# Antibody recognition of a methyltransferase type 11 domain-containing protein

The target was a methyltransferase type 11 domain-containing protein from Hyloidea.

Target sequence: MTEPIDLPPADCIINVCLLDIISNDQDDFIRNLRKFSKLLKPGGHFIFIGLLGITCFTLHKEKFHMLTYNEDFVRKAFIGEGFTIDFCEVKKRTAESDLTDYKGVIFIAAHKQK

Starting antibody Fv, with heavy and light chains each numbered sequentially: VH: QVQLVQSGAEVKKPGSSVKVSCKASGGFSDRNIASWVRQAPGQGLEWMGWINPATGATNYAQKFQGRVIITADESSNTAYMELNSLKSEDTAVYYCAKIFFFDPPYLDDDDLPDMNIWGQGTMVTVSS VL: DIVLTQTPLSLPVSLGDQASISCRSSQSLANEFGENALHWYLQKPGQSPKLLIYKASNRFSGVPDRFSGSGSGTDFTLKISRVEAEDLGVYFCSQDKYGEPITFGAGTKLELK

Folding the sequences together gives this model.
Amino acid sequence: MTEPIDLPPADCIINVCLLDIISNDQDDFIRNLRKFSKLLKPGGHFIFIGLLGITCFTLHKEKFHMLTYNEDFVRKAFIGEGFTIDFCEVKKRTAESDLTDYKGVIFIAAHKQK
Amino acid sequence: QVQLVQSGAEVKKPGSSVKVSCKASGGFSDRNIASWVRQAPGQGLEWMGWINPATGATNYAQKFQGRVIITADESSNTAYMELNSLKSEDTAVYYCAKIFFFDPPYLDDDDLPDMNIWGQGTMVTVSS
Amino acid sequence: DIVLTQTPLSLPVSLGDQASISCRSSQSLANEFGENALHWYLQKPGQSPKLLIYKASNRFSGVPDRFSGSGSGTDFTLKISRVEAEDLGVYFCSQDKYGEPITFGAGTKLELK
């Protein structure tokens, strides 16, 4: 979802860790979030699930690098791109694994201002 | 190096409007959120709102909602603040500033100077 | 809106004194990772505010080490270990938790006795 697409504007976008994987740095995260915002109708909803403090994730013995960010960054990114945050919850990590180093999970429900 | 340069002092009558400009000499980036803050003589600082110049998204302090309009022209690297229905208590120095911080642990040295940039201020005097 | 209450509002000092300024927030400024969205500025007469301390305890580039910030949650302190003439002016705390609304304390004037 990093390229413009010729589709009708959406009522809702659900992101599960996609921005974390496709973004090379915080500027790229903001640019990618802006591209998704353009796909939403005014008042459209964005559901965001991300991993806080992660640097990498291992799947099938391959290591995938992910953008590292905290709650402050992602909330400010959404507000700065014209979203109103309707709900935000952070759950701290309670289990350890050698496959990933994330510190918590953030859930954001937001809507694009009309 | 980025600098914020504001338009000159203005004297206005009550009920009129003022529009202050703020030019970023190094331009705006994807992280540039420009804030407007005012300070009445002998008083503290009061945040008015901000704009994301790349998208035009704005956020206004509740006190100014309905009276303030913040805009930007990305092609000229200039942000504007317009305050309508002026009253004598709107007499103040108006600053543009970068005071909206993203989390520093993910910033490099080049980003930190951009997070502490204030314009020189614009005195707006409202009198009959 | 998050209210920041600074004390004292005026702090007379002699050069070389230690100075301490308090900022109390009406709500916690900490996130779940212990980072605090509280910043300190100095405004000298006729000048724009300048950042001294960000995120409660981090000195901004070029700020002398005689300035230190501490505190978490709702109670924050700025200390100056040895006041110099160039330190005189008005100190403001500010908060930008989640980027809106941004608020400022009323200010503390550091002035000679």

Every structure and binding outcome described here was predicted by computation, not measured.

## 1. Light E100H

Light E100, in CDR-L3, had no steady contact with the target. Modeling suggested that, upon its replacement by histidine, the binder lost affinity, and the starting design remained the template. The variant could not be placed reliably on the target. The substitution removed a negative charge and added a ring, but the contacts did not explain the loss.

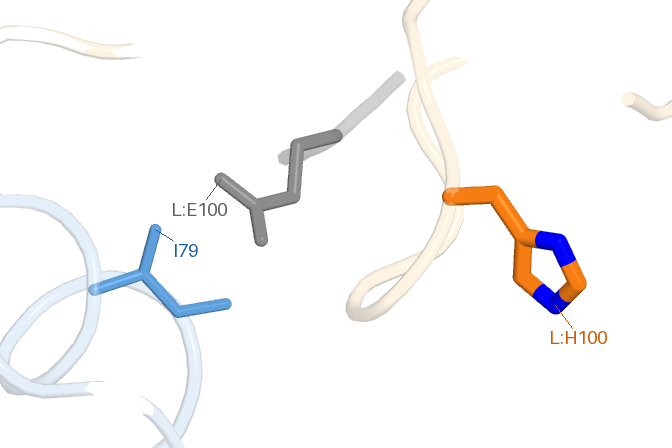
Light E100H near target I79, with the old side chain in gray, the new one in orange and target residues in blue. Here and below, any dashes link polar atoms that lie close in one sampled model; some don't hold up in repeat predictions, and the text doesn't count them.

## 2. Light E35K/G99S

Light E35, in CDR-L1, hydrogen-bonded to target loop residue N70, while light G99, in CDR-L3, grazed target K76. Variant E35K/G99S was predicted to be affinity-preserving and was not carried forward. The lysine found no steady partner, the serine brushed target I79, and heavy D103 gained packing against target D72. The bond from light E35 therefore seemed dispensable in this combination.

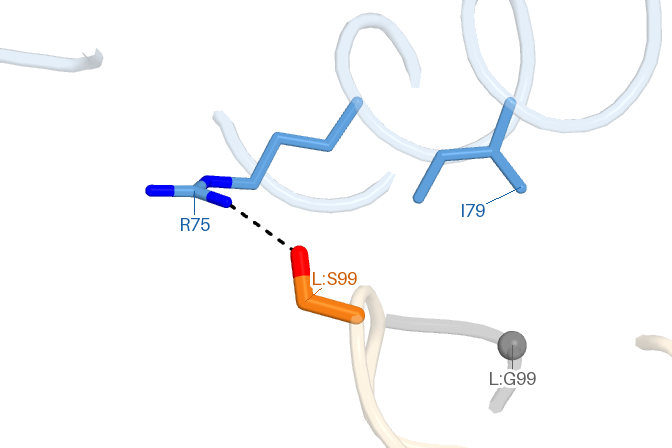
Light G99S near target R75 and I79, with the old binder laid onto the new pose.

## 3. Heavy F100H

Heavy F100, in CDR-H3, packed against K76 on a target helix. Taken on its own, F100H appeared to disfavor predicted binding, so the template stood. No dependable binding geometry emerged. Lysine offers a hydrocarbon stem for packing, which the more polar histidine may have suited less well.

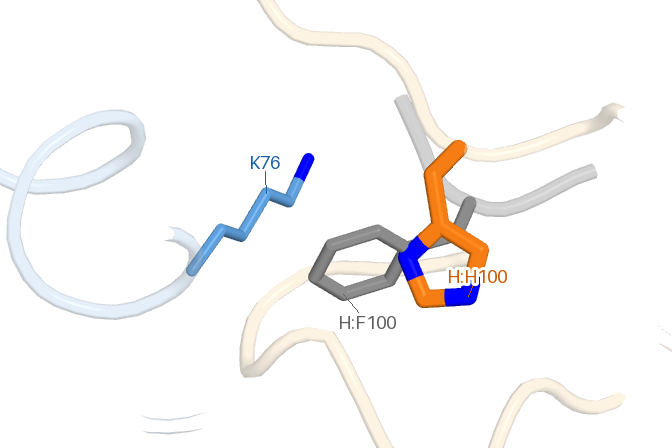
Heavy F100H beside target K76.

## 4. Heavy F100P and light E32D

Heavy F100 rested on target K76. Light E32, in CDR-L1, lay near the like-charged target E71, packed on target K92 and bonded to it through the backbone. Modeling suggested that the binder retained its affinity upon both substitutions, and the template was kept.

Proline made no steady contact, but neighboring heavy F101 now packed on target K76 and G80. The shorter light D32 kept the backbone bond and the nearby like charge while losing the packing. Heavy D30 stopped packing on target R31, and hydrogen bonds from heavy N52 to target E81 and heavy D103 to target N70 disappeared. Heavy position 100 evidently did not require an aromatic ring here, and nonpolar character may have mattered more.

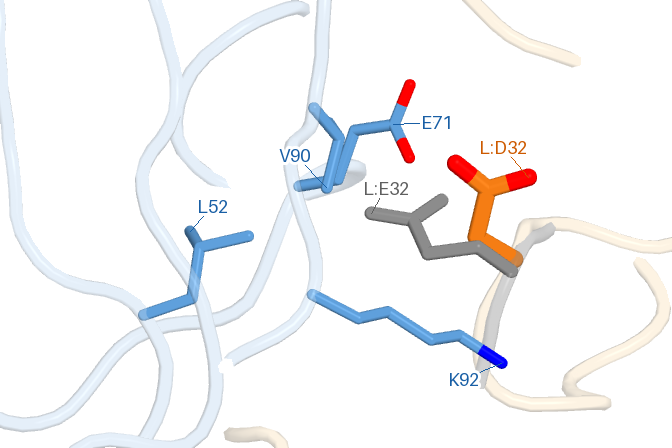
Light E32D among target L52, E71, V90 and K92.

## 5. Heavy D30S and light E35S/Y98R

Heavy D30, in CDR-H1, formed salt bridges with target R31 and R34. Light E35 bonded to target N70, and light Y98, in CDR-L3, packed on target E71 and R75. This variant was predicted to be strongly affinity-lowering and was set aside. Its placement on the target was uncertain. Losing the salt bridges or bringing an arginine close to target R75 could each have been costly, but their effects could not be separated.

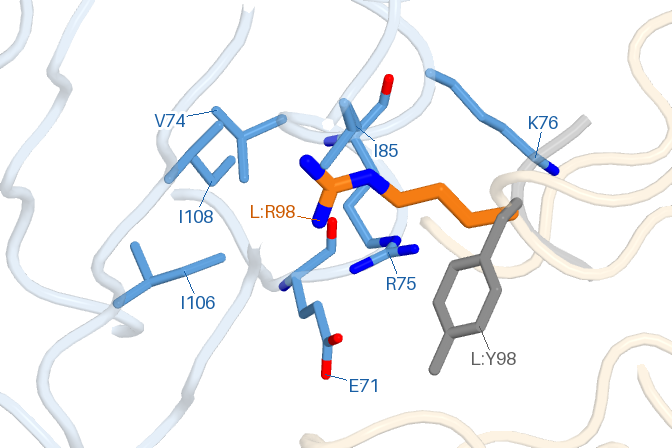
Light Y98R near target E71, R75 and K76, with the variant laid onto the earlier design's pose.

## 6. Light G99L

Light G99 made only glancing contact with target K76. Taken on its own, G99L appeared to disfavor binding in the model, and the template was unchanged. The complex was not predicted with confidence. Since serine had been tolerated in variant 2, leucine may simply have been too bulky for this part of the loop.

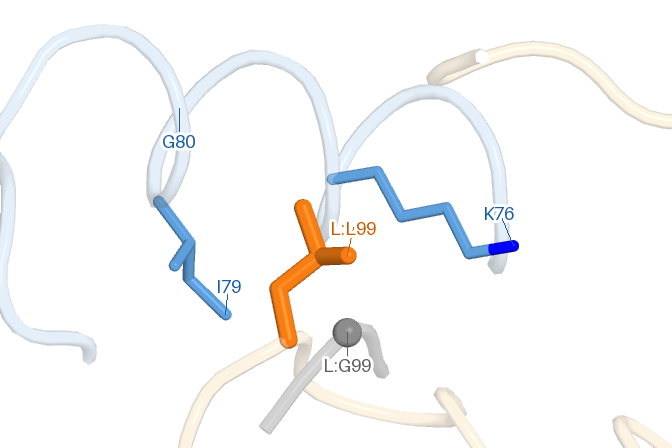
Light G99L near target K76, I79 and G80.

## 7. Heavy R31Y/F102Y and light Y98F

Heavy R31, in CDR-H1, hydrogen-bonded to target Q26, formed a salt bridge with target D27, and packed on both and on target I30. Heavy F102, in CDR-H3, lay against target I30, F73, K76 and A77, and light Y98 against target E71 and R75. Modeling suggested that, upon these substitutions, the binder lost much of its affinity, so the template stayed. Without a trustworthy model of the complex, the loss could not be assigned to any one substitution.

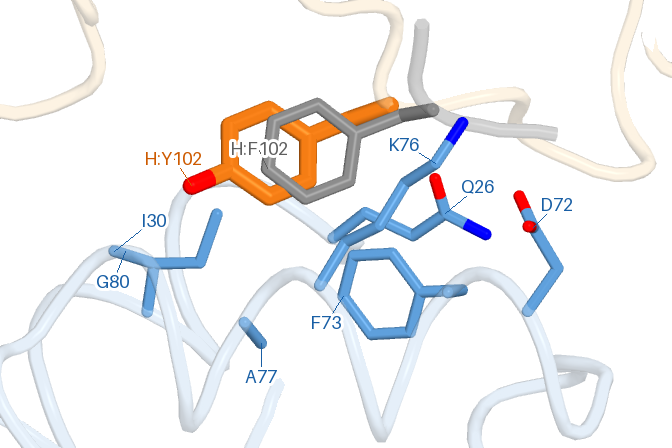
Heavy F102Y among target I30, F73, K76 and A77.

## 8. Heavy F101L/F102Y and light N31D

In CDR-H3, heavy F101 made a backbone hydrogen bond to target K76, and heavy F102 covered target I30, F73, K76 and A77. Light N31, in CDR-L1, only skimmed target E71. The variant was predicted to be affinity-enhancing and became the template.

Heavy Y102 preserved the phenylalanine's packing, while heavy L101 touched target K76 only lightly. Light D31 hydrogen-bonded to target N70, whose amide suits a carboxylate partner, and light Y98 gained a backbone bond to target D72. Heavy D103 lost its bond to target N70, and heavy R31 its packing on target Q26. The new light-chain bonds may have helped, although no substitution was isolated.

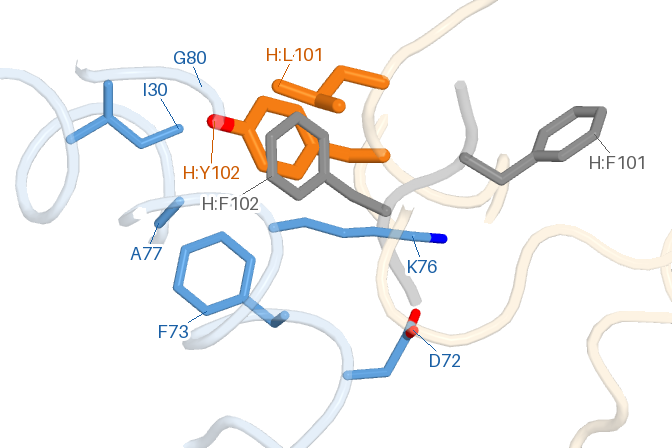
Heavy F101L/F102Y near target I30, F73, K76 and G80.

## 9. Heavy R31Y

In the new template, heavy R31 formed a salt bridge with D27 on a target helix. Taken on its own, R31Y appeared to favor predicted binding, and it was carried forward.

The tyrosine both hydrogen-bonded to and packed on target D27, against which heavy P105 also settled. Heavy Y102 lost packing on target A77, and light D96 lost a backbone bond to target K76. A rigid ring with a hydroxyl may have fitted better than a flexible cation. Both heavy-chain tyrosines of variant 7 were now in the template, casting suspicion on light Y98F or on that particular combination.

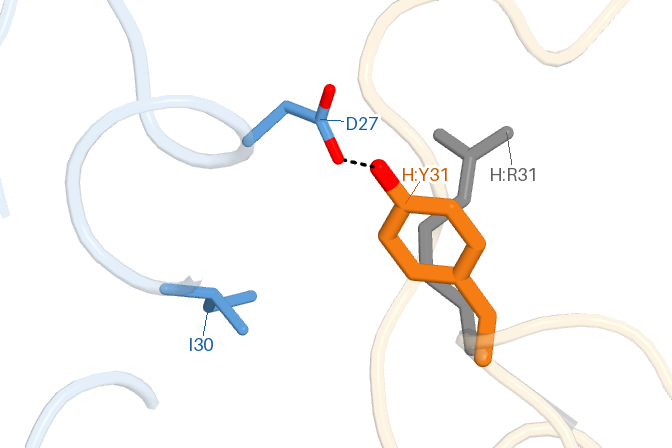
Heavy R31Y beside target D27 and I30.

## 10. Heavy T55K

Heavy T55, in CDR-H2, hydrogen-bonded to the backbone of target G80 and packed on target E81. Modeling suggested that, upon T55K, the binder lost affinity sharply, and the template was retained. No convincing bound arrangement was found. Lysine might have paired with target E81, but it probably could not replace a short hydroxyl side chain held close to the backbone, and it risked repulsion from target R34.

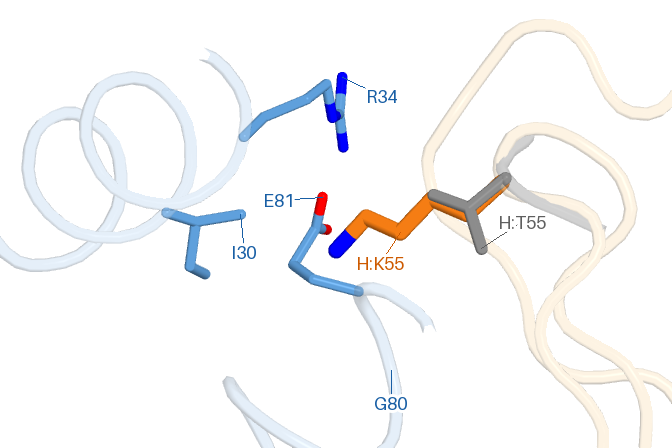
Heavy T55K near target R34, G80 and E81, with the variant laid onto the earlier design's pose.

## 11. Heavy Y106D and light A37S

Neither heavy Y106, in CDR-H3, nor light A37, in CDR-L1, had a steady target contact in this template. The pair was predicted to be affinity-enhancing and entered the template. Heavy D106 remained without a partner, light S37 just reached target D72, and heavy A57 gained packing on target G80. These modest changes did not clearly explain the gain, which may have reflected an indirect adjustment of the loops.

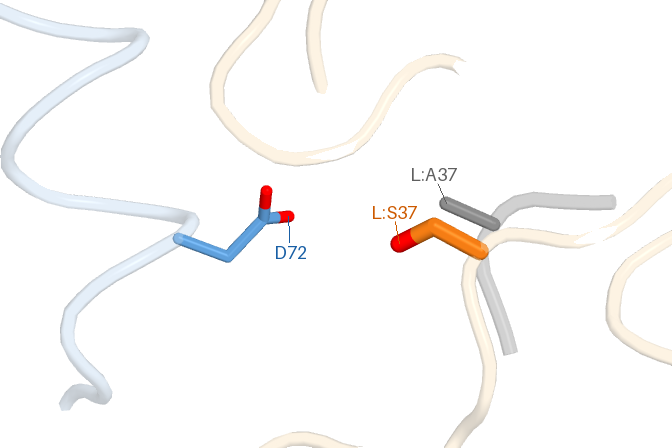
Light A37S near target D72.

## 12. Heavy N59E and light D31N/Y98R

Heavy N59, in CDR-H2, grazed target I79 and Q113, and light D31 bonded to and packed on target N70. Light Y98 packed on target E71, D72 and R75, with a hydrogen bond to E71 and a backbone bond to D72. Taken together, the substitutions appeared to disfavor predicted binding strongly, and none was kept.

The binding geometry could not be established. As in variant 5, arginine may have been a poor replacement for the ring beside target R75, although the altered charges at the other positions could also have contributed.

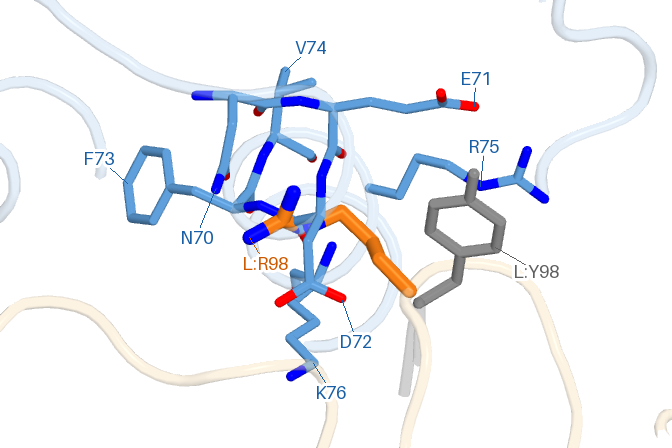
Light Y98R near target E71, D72 and R75, with the variant laid onto the earlier design's pose.

## 13. Heavy N52D

Heavy N52, in CDR-H2, hydrogen-bonded to the backbone of target G80. Modeling suggested that, upon N52D, the binder suffered a large loss of affinity, leaving the template in place. The variant had no well-defined position on the target. Aspartate resembles asparagine in size but cannot ordinarily donate a hydrogen bond, so it probably set a negative charge against a backbone carbonyl, with target E81 nearby.

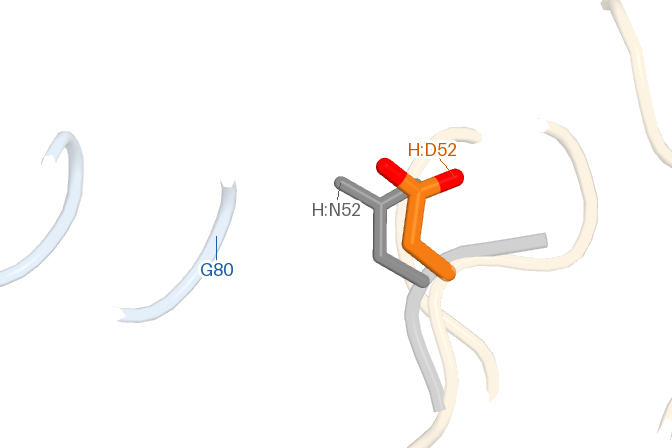
Heavy N52D beside target G80, with the variant laid onto the earlier design's pose.

## 14. Heavy Y102F and light Y98F

Heavy Y102 packed on target I30, F73 and K76. Light Y98 packed on target E71, D72 and R75 and hydrogen-bonded to the first two. The variant lacking both hydroxyls was predicted to be strongly affinity-lowering and was not adopted.

Both rings kept their packing, and the backbone bond to target D72 survived, but the bond to target E71 vanished. Heavy W50 replaced heavy A57 against target G80, while heavy T58 lost its backbone bond to target Q113 and heavy P105 its packing on target D27. The light Y98 hydroxyl was a plausible cause, consistent with variant 7, but was never removed alone.

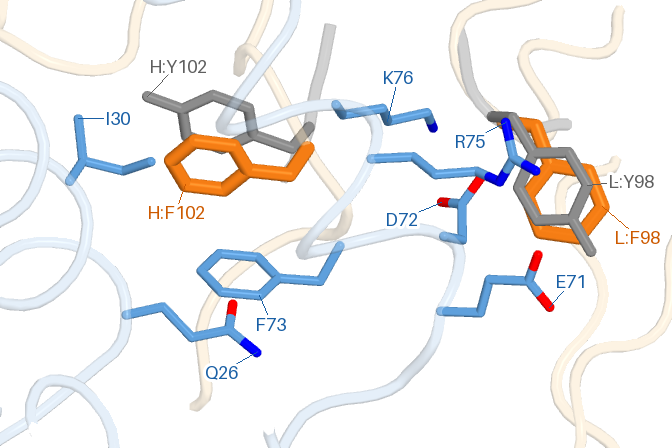
Light Y98F and heavy Y102F near target I30, E71, D72, F73, R75 and K76.

## What the target asks of a binder

The best design was variant 11, carrying heavy R31Y/F101L/F102Y/Y106D and light N31D/A37S. It was predicted to bind far better than the starting design, with a confidently modeled interface.

Final sequence: VH: QVQLVQSGAEVKKPGSSVKVSCKASGGFSDYNIASWVRQAPGQGLEWMGWINPATGATNYAQKFQGRVIITADESSNTAYMELNSLKSEDTAVYYCAKIFLYDPPDLDDDDLPDMNIWGQGTMVTVSS VL: DIVLTQTPLSLPVSLGDQASISCRSSQSLADEFGENSLHWYLQKPGQSPKLLIYKASNRFSGVPDRFSGSGSGTDFTLKISRVEAEDLGVYFCSQDKYGEPITFGAGTKLELK

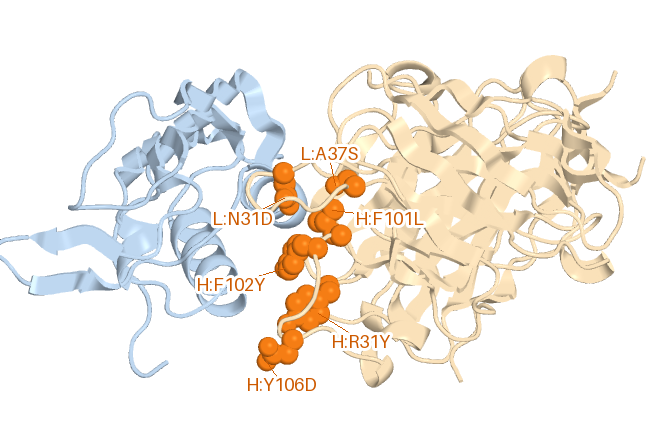
The final complex, with the target in pale blue, the binder in pale orange and side chains that differ from the start as orange spheres.

The predictions favored aromatic side chains against the target's helices: tyrosine at heavy 31 to bond with target D27, at heavy 102 to cover target I30, F73 and K76, and at light 98 to pack along target E71, D72 and R75 while bonding to E71. They also favored compact, neutral hydrogen-bond donors, heavy N52 and T55, at the backbone of target G80. At the target's T68–N70 loop, the preferred design offered a carboxylate, light D31, and a ring, light F33. Heavy W50 and light E100 completed the interface at target I79, as did heavy L101 at target K76.

The predictions disfavored aspartate at heavy 52, lysine at heavy 55, bulk at light 99, and histidine at heavy 100 or light 100. Every variant that replaced light Y98 was also predicted to bind far worse, although each carried other substitutions.